Side-chain recognition between a minibinder and RecX

The site on the regulatory protein RecX poses a problem of mixed chemistry. Its helices expose methionine, leucine and tyrosine side chains among lysines and glutamines, so a partner has to cover nonpolar surface while leaving charged and polar groups either paired or in water. The partner here is a helical minibinder of 88 residues.

Target sequence: MSQALEKLRQYCAYQERCHSEVKYRALELGMRGNEVEEAIAALIADNFLNEERFAKAYAGGKFRMKQWGRKKIQASLKMKQVSAYCIKKGLAEIDEDDYLQVVQQQAEKKYQSLKGEIPMKRKYKTMQYLLQRGFEQELISEALEQIANNSDFK

Starting binder sequence: DDDDDDDDDEKLKKFFKKFDKFLDKLEKLEEKAKKNGKVDRDEIKKLSSEFLDLMSDFAKSGGNEFLKQLLIEAFYYFIEVIREIMKI

Backbone model:
Amino acid sequence: MSQALEKLRQYCAYQERCHSEVKYRALELGMRGNEVEEAIAALIADNFLNEERFAKAYAGGKFRMKQWGRKKIQASLKMKQVSAYCIKKGLAEIDEDDYLQVVQQQAEKKYQSLKGEIPMKRKYKTMQYLLQRGFEQELISEALEQIANNSDFK
Amino acid sequence: DDDDDDDDDEKLKKFFKKFDKFLDKLEKLEEKAKKNGKVDRDEIKKLSSEFLDLMSDFAKSGGNEFLKQLLIEAFYYFIEVIREIMKI
Repeated sequence: MSQALEKLRQYCAYQERCHSEVKYRALELGMRGNEVEEAIAALIADNFLNEERFAKAYAGGKFRMKQWGRKKIQASLKMKQVSAYCIKKGLAEIDEDDYLQVVQQQAEKKYQSLKGEIPMKRKYKTMQYLLQRGFEQELISEALEQIANNSDFK
Repeated sequence: DDDDDDDDDEKLKKFFKKFDKFLDKLEKLEEKAKKNGKVDRDEIKKLSSEFLDLMSDFAKSGGNEFLKQLLIEAFYYFIEVIREIMKI
């Protein structure tokens, strides 16, 4: 077993990795050509590397720890060259009721932070903010409708 | 596809930046008219053209319902500002 392959095993054991991270690390360790692909295959065979497991951990982590919307998580996983299949599996681990609750809470928090602006400005700035965090426009629109119905008495 | 969704989001973000600038200019028009006691008709024409550009962007969005409601609200706000400054 090469010293480089053992370092790759430790790299994967420390935290979940995607294939592109392992490829980059293998190149840093001096591996080239078929040696890199053989190392990845060995890591997969020994269950050190599993891109579906990575996608699930990544999506769950970004949603819980950073409150990212699914579009931002997906874009980040695409940048890591994670397959569409693994991205779909990762996003599916996010509980839909929890997701909707976060959209509503984030919309309310942002809308309240814009107190003093005219309602039209608060509405589109809230939409813009949540779009940037990766939430779906349709869900943000629904949250803003709920806020508007409550704001009628304020 | 997912790539098409990303393009739609970027179009929305560009729309909001342009929309924010339009509203800022409209607010400044009202403030200057009240301060100076004069109506700047050339600026009203420029703002009308900018509003038409926003309507064009809305049409390119495929009729996005959120943008539609936003533009309706902006139209009434624009008309109200003009009504207020024409009292001067």

All structures and outcomes described here are computed rather than measured, and real binding may differ. Each candidate is made by mutating the running best, initially the starting binder, and its mutations are carried forward only if it ranks higher.

1. The binder with D3S+L23V+L52K is predicted to be a comparable hit to the running best. In the binder's first helix, V23 reaches target M120, K121 and Y124 just as the longer leucine does, while S3 gives up a salt bridge to target K78. Position 52, in the second helix, makes no lasting contact in either form. Binder E27 settles against target K121, and binder Y77 leaves target M120. These shifts appear to cost little overall, and the starting design stays.

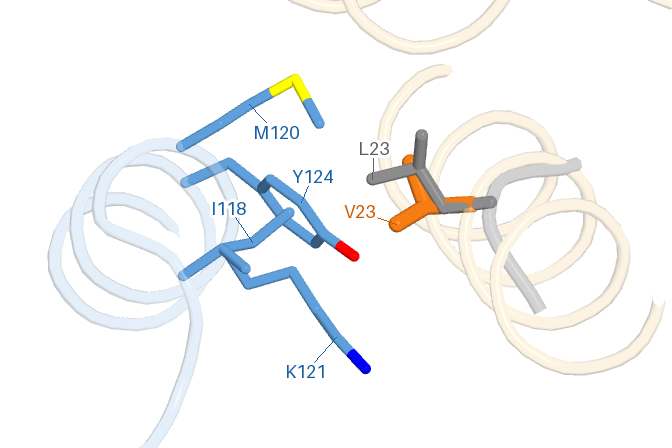
L23V beside target I118, M120, K121 and Y124, with the old side chain in gray, the new one in orange and target residues in blue. The close-ups each come from a single predicted structure, whose polar contacts are dashed; the discussion ignores those that don't recur across predictions.

2. Benchmarked against the running best, the D24R+F66R+E73A variant ranks far lower for predicted binding. It has no reliable bound arrangement, so only the old contacts can be read. Binder F66, in the third helix, lies against target K123, Y124, M127 and L144, while binder D24 and E73 pair with target K121 and K123, respectively. Putting a charge in a largely nonpolar patch and removing acids beside lysines could both be costly, but their shares cannot be separated.

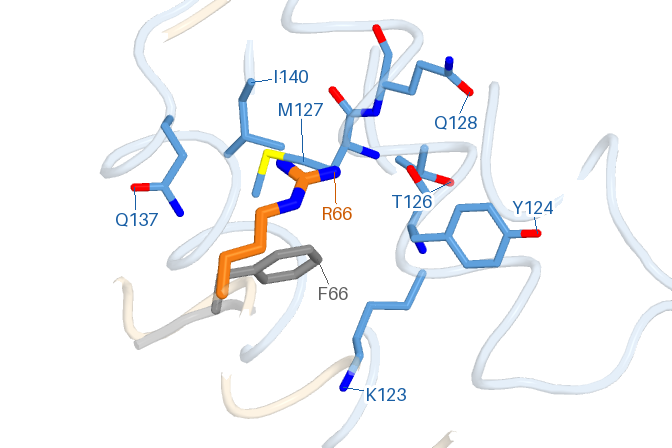
F66R, with the variant overlaid on the earlier design's pose, among target residues including K123, Y124 and M127.

3. The K17R+D20E+D24Y variant is expected to keep its affinity. Binder E20 still rests on target Y124 but lacks the aspartate's hydrogen bond, and binder Y24 forfeits the salt bridge to target K121. R17 loses a glancing contact with target Q128. In the binder's third helix, L70 gains target M120 as F66 loses target Y124. Neither lost polar bond seems essential in this setting.

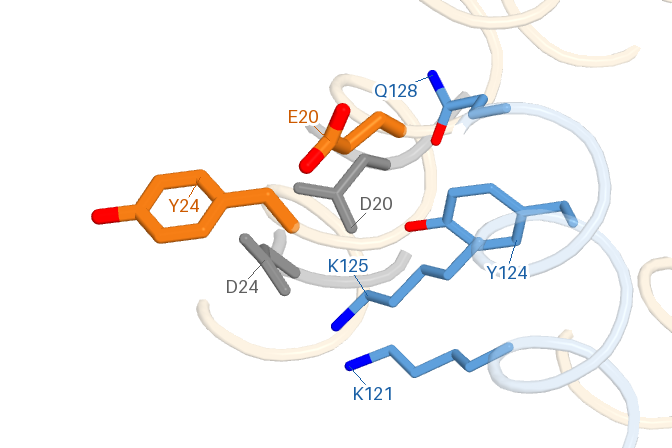
D20E+D24Y near target K121, Y124, K125 and Q128.

4. The binder with L12M+I88A is a stronger predicted hit than the running best. M12, in the first helix, keeps the leucine's contacts with target L131 and Q137 and extends to target M127. A longer, unbranched side chain plausibly follows this surface more closely. Binder residue 88 sits at the chain's end without a steady contact, which makes L12M the likelier cause, although it is not tested alone. Both mutations enter the running best.

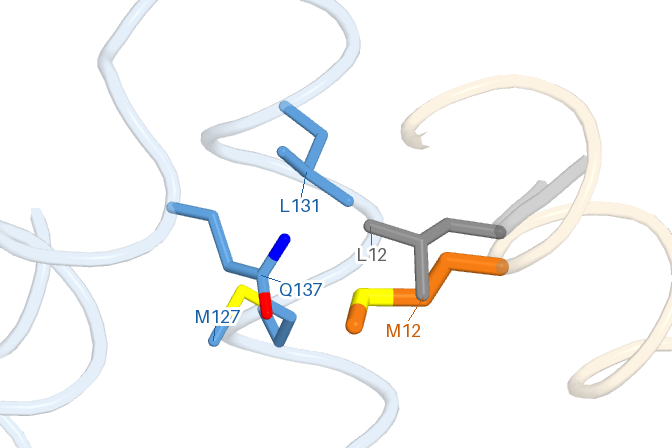
L12M with target M127, L131 and Q137.

5. Set against the new running best, the F19M+Y77W variant ranks far lower for computed binding. The ring of binder F19 spans target M120 and Y124, whereas methionine retains only the tyrosine. In the third helix, W77 keeps target M120 and adds target I118. The loss of the bridging ring may outweigh that addition, or the bulky tryptophan may itself fit poorly.

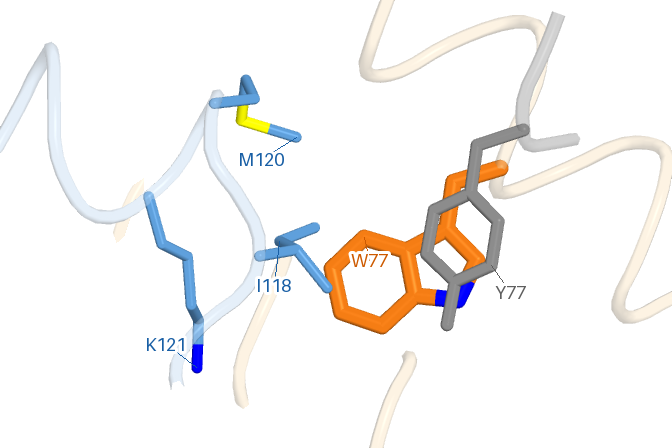
Y77W beside target I118, M120 and K121.

6. The D5E+F19M+E73D variant suffers a large loss of predicted affinity. Binder M19 again misses target M120. The shortened acid at position 73 still touches that methionine and pairs with target K123, residue 5 only grazes target K71 in either form, and binder Y77 gains target I118. Suspicion falls on the recurring F19M, though a shorter reach at position 73 could contribute.

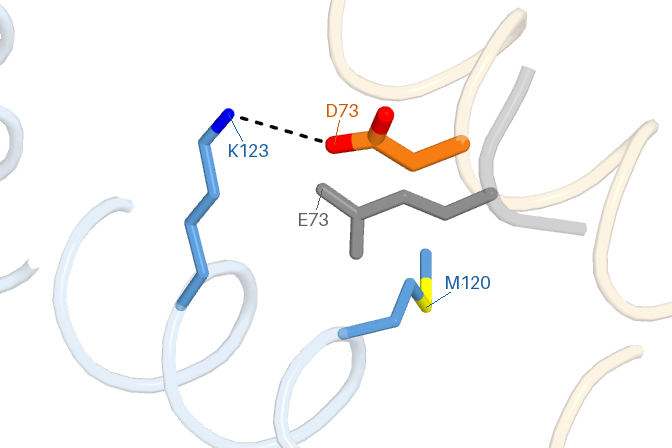
E73D with target M120 and K123.

7. The binder with D20E+L23F+D24E is modelled as a weaker hit than the running best. F23 adds target I118 to the leucine's contacts, E20 trades target Y124 for a salt bridge with target K125, and E24 lets go of target K121. Elsewhere, binder F19 loses target M120, binder N64 loses its hydrogen bond to target Q137, and binder E27 comes near the like charge of target E117. The larger ring may win its extra contact by unsettling its neighbours.

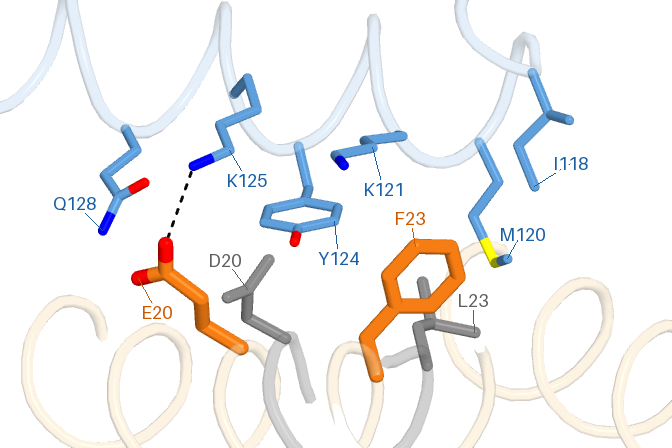
L23F+D20E among target I118, M120, K121, Y124, K125 and Q128.

8. Benchmarked against the running best, the K13F+L23V+E65K variant ranks higher for predicted binding. Where binder K13 meets only target L131, phenylalanine lies across target Q128, L131 and Q132. A flat ring suits both leucine and the faces of glutamine side chains, and it removes a positive charge near a lysine-rich site. The smaller V23 gives up target Y124, and residue 65 stays off the interface. Binder Y77 gains target I118, while binder M12 loses target M127. K13F is the most plausible source of the gain, without being isolated, and all three mutations are carried forward.

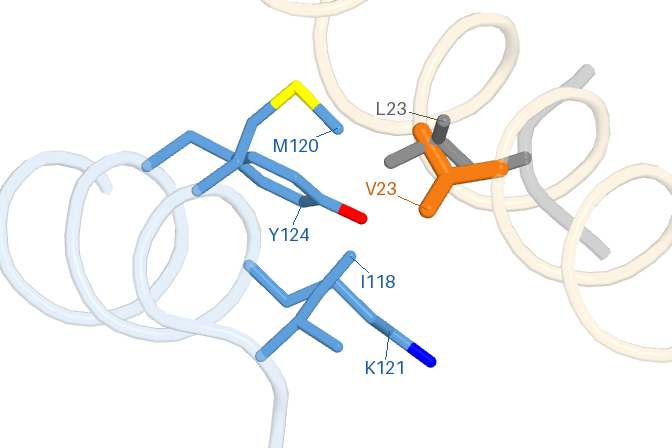
L23V with target I118, M120, K121 and Y124.

9. The K68D+Y77W variant is predicted to lose affinity. W77 touches target M120 as well as I118, binder L70 also gains target M120, and residue 68 has no steady partner before or after. These contacts do not explain the decline. Tryptophan at position 77 again accompanies a loss, although again in company with another mutation.

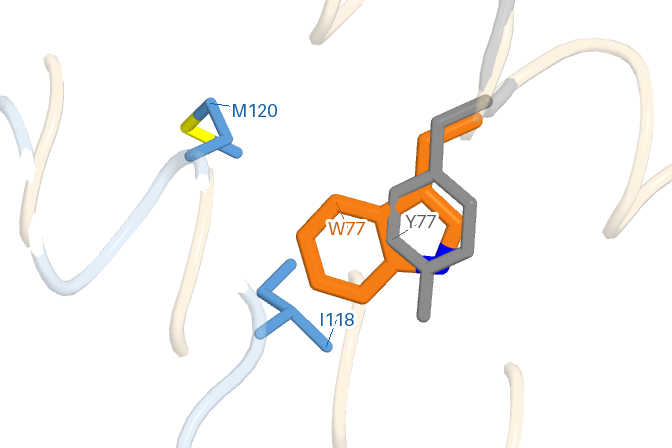
Y77W beside target I118 and M120.

10. The binder with D24E+E27F+L70F is a far weaker predicted hit than the running best, and its placement on the target is uncertain. Before mutation, binder D24 and E27 both pair with target K121, and binder L70 rests against target Y124. F27 cannot form a salt bridge, and a rigid ring at position 70 may crowd the tyrosine. Either could account for the loss.

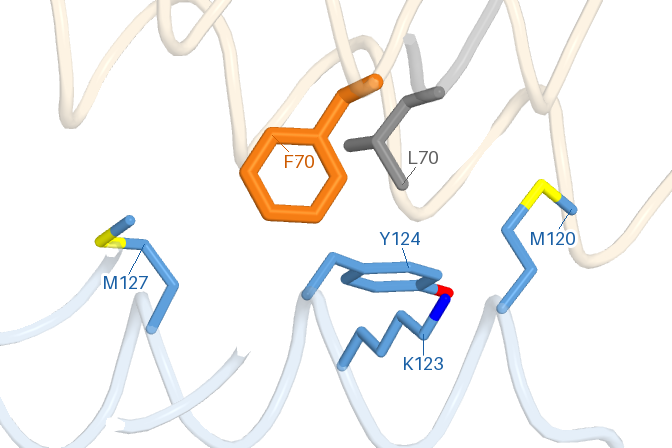
L70F near target M120, K123, Y124 and M127.

11. Compared with the running best, the D9V+E10L variant ranks about equally for modelled binding. Valine reduces the salt bridge between binder D9 and target K71 to a faint touch, and residue 10 holds no contact as either glutamate or leucine. This ion pair early in the first helix seems to contribute little, perhaps because water competes well for both charges.

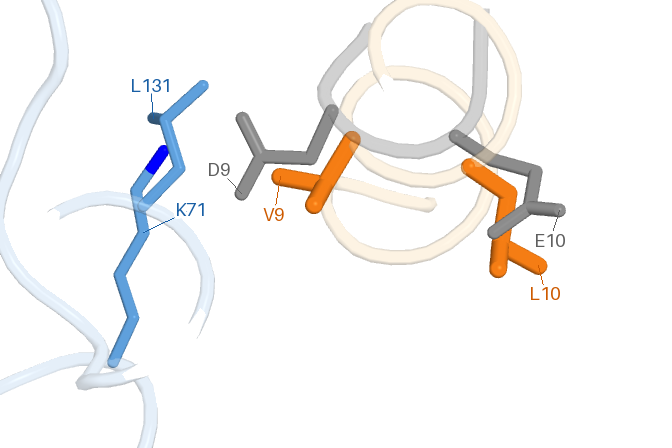
D9V+E10L with target K71 and L131.

12. The D2M+D9V+K35E variant keeps its predicted affinity. Binder M2 replaces a hydrogen bond to target Q74 with simple packing, and V9 exchanges the salt bridge to target K71 for contact with target L131. Binder residue 35 does not engage the target. Polar and nonpolar contacts appear roughly interchangeable at this end of the helix.

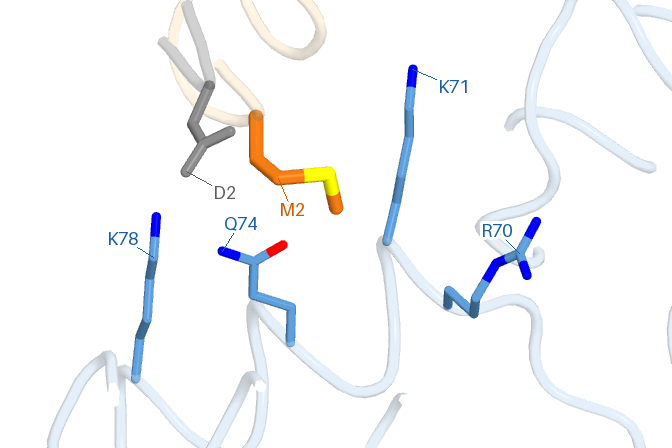
D2M near target R70, K71, Q74 and K78.

13. The binder with D9V+F19M is computed to be a far weaker hit than the running best. V9 leaves target K71, M19 loses target M120, and the binder shifts on the site. Binder F13 slips off target Q128 and Q132, and binder F16 moves off target Y124 and onto L131. New polar bonds, from binder D6 to target K78 and binder D20 to target Q128, do not compensate. Since D9V is tolerated in candidates 11 and 12, F19M is the probable cause.

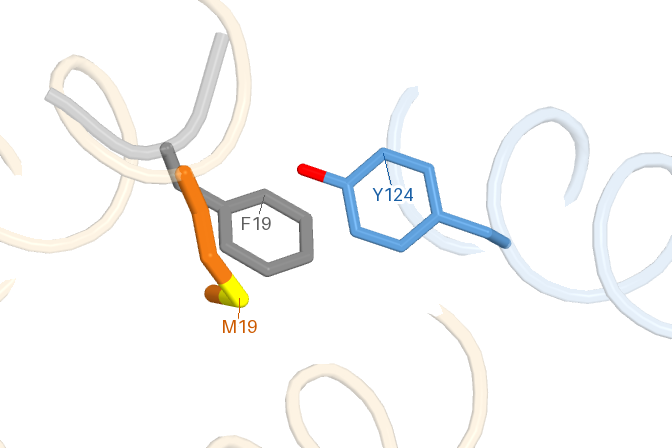
F19M at target Y124, with the old binder overlaid on the new pose.

14. Benchmarked against the running best, the F13I+F19Y+E27L variant ranks far lower for predicted binding. The branched I13 merely brushes target Q128 and L131 and misses target Q132. L27 exchanges the salt bridge to target K121 for contact with target I118, which binder Y77 loses as the binder changes position. Y19 retains target M120 and Y124, although its hydroxyl may be awkward to bury. Thinner packing at position 13 is therefore one of several possible causes.

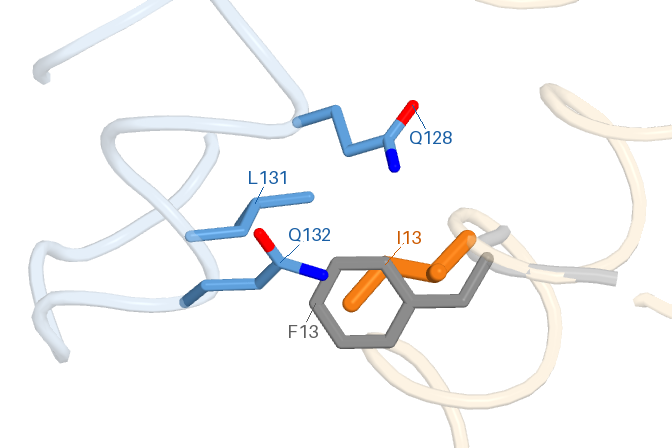
F13I with target Q128, L131 and Q132.

15. The F13H+E27I+E73W variant is expected to lose much of its affinity. No dependable complex emerges, so the explanation rests on what is removed: the nonpolar ring over target L131 and the acids that pair with target K121 and K123. Tryptophan may also be too large for the place binder E73 occupies beside target M120.

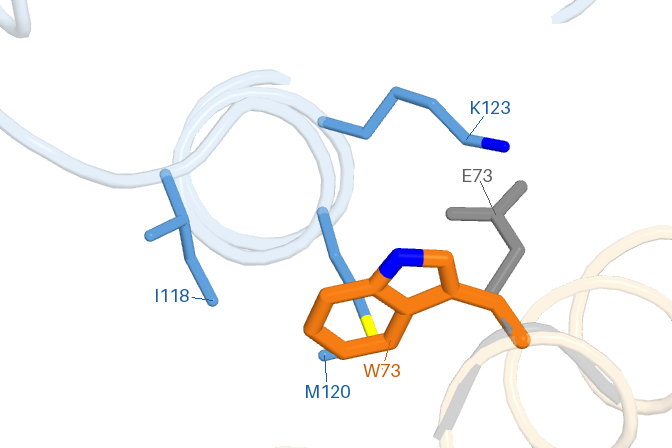
E73W, with the variant overlaid on the earlier design's pose, near target I118, M120 and K123.

16. The binder with D5E+F19M is a weaker predicted hit than the running best. E5 loses only a marginal contact with target K71, whereas M19 once more fails to reach target M120, and the binding position shifts. Binder F13 loses target Q128 and L131, and binder D9 parts from target K71, despite gains such as binder V23 meeting target Y124. Every candidate carrying F19M ranks lower, which suggests that the phenyl ring helps to seat the whole helix.

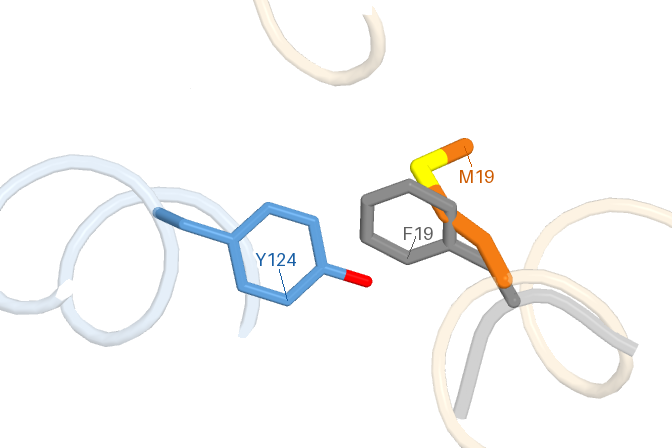
F19M beside target Y124, with the old binder superimposed on the new pose.

17. Set against the running best, the N64S+E73G+A74K variant ranks far lower for computed binding, and its bound geometry is unresolved. In the running best, the loop residue N64 hydrogen-bonds to target Q137, and both E73 and A74 touch target M120. Glycine removes the salt bridge to target K123 and may loosen the third helix, while lysine brings bulk and positive charge to a place held by a methyl group. No single mutation can be blamed.

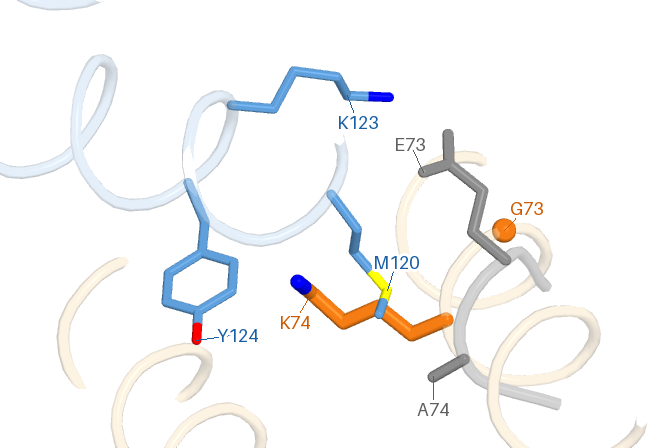
E73G+A74K, with the variant overlaid on the earlier design's pose, near target M120, K123 and Y124.

18. The D20N+E27D variant is predicted to lose affinity. N20 preserves both the packing and the hydrogen bond with target Y124, and D27 still pairs with target K121, but binder D24 loses its own bridge to that lysine. Candidate 3 tolerates losing this bridge, so the contacts give an incomplete explanation. Reduced negative charge together with the shorter reach at position 27 may matter.

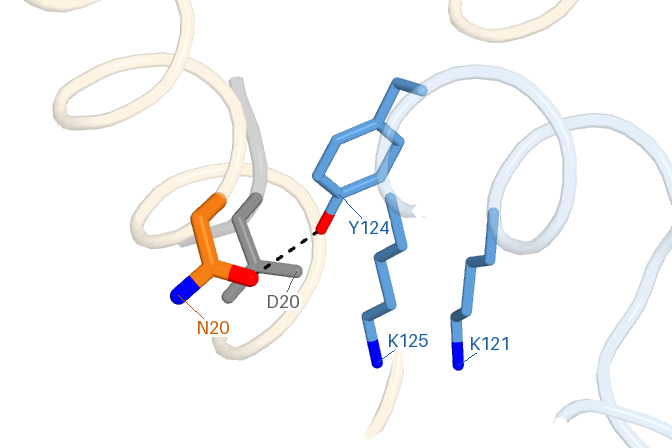
D20N with target K121, Y124 and K125.

The best design overall is candidate 8, which carries L12M+K13F+L23V+E65K+I88A relative to the start. It ranks above the starting binder for predicted binding, and its interface is modelled with confidence.

Final binder sequence: DDDDDDDDDEKMFKFFKKFDKFVDKLEKLEEKAKKNGKVDRDEIKKLSSEFLDLMSDFAKSGGNKFLKQLLIEAFYYFIEVIREIMKA

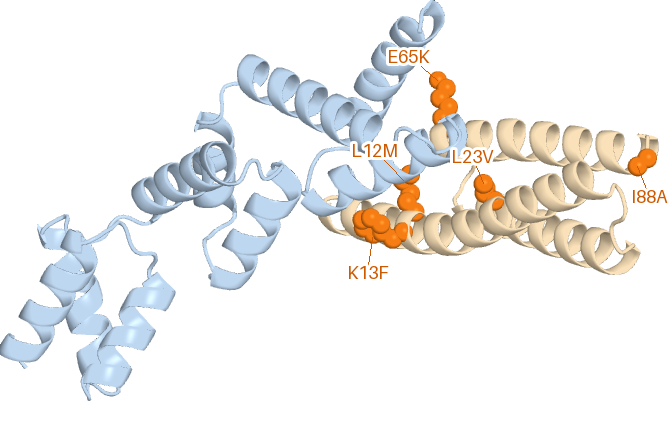
The whole final complex, with the target in pale blue, the binder in pale orange and side chains that differ from the start as orange spheres.

The predictions favor a nonpolar stripe along the binder's first helix. Phenylalanine at position 19, spanning target M120 and Y124, has the strongest support. Methionine at 12 and phenylalanine at 13 cover the region around target L131, and a modest aliphatic side chain suffices at 23. Binder F16, F66 and L70 gather around target Y124, with the small A74 against target M120 and Y77 against target I118, although their individual contributions are not isolated.

Around this core, the predictions favor acids facing the target's lysines, particularly binder E27 at target K121 and binder E73 at target K123. The acids at binder positions 2, 3, 9, 20 and 24 can be replaced in some combinations without evident cost. The changes to avoid, judged from candidates with several mutations each, are methionine at 19, larger rings at 23, 70 or 77, positive charge at 66 or 74, and loss of the phenylalanine at 13 or the glutamates at 27 and 73.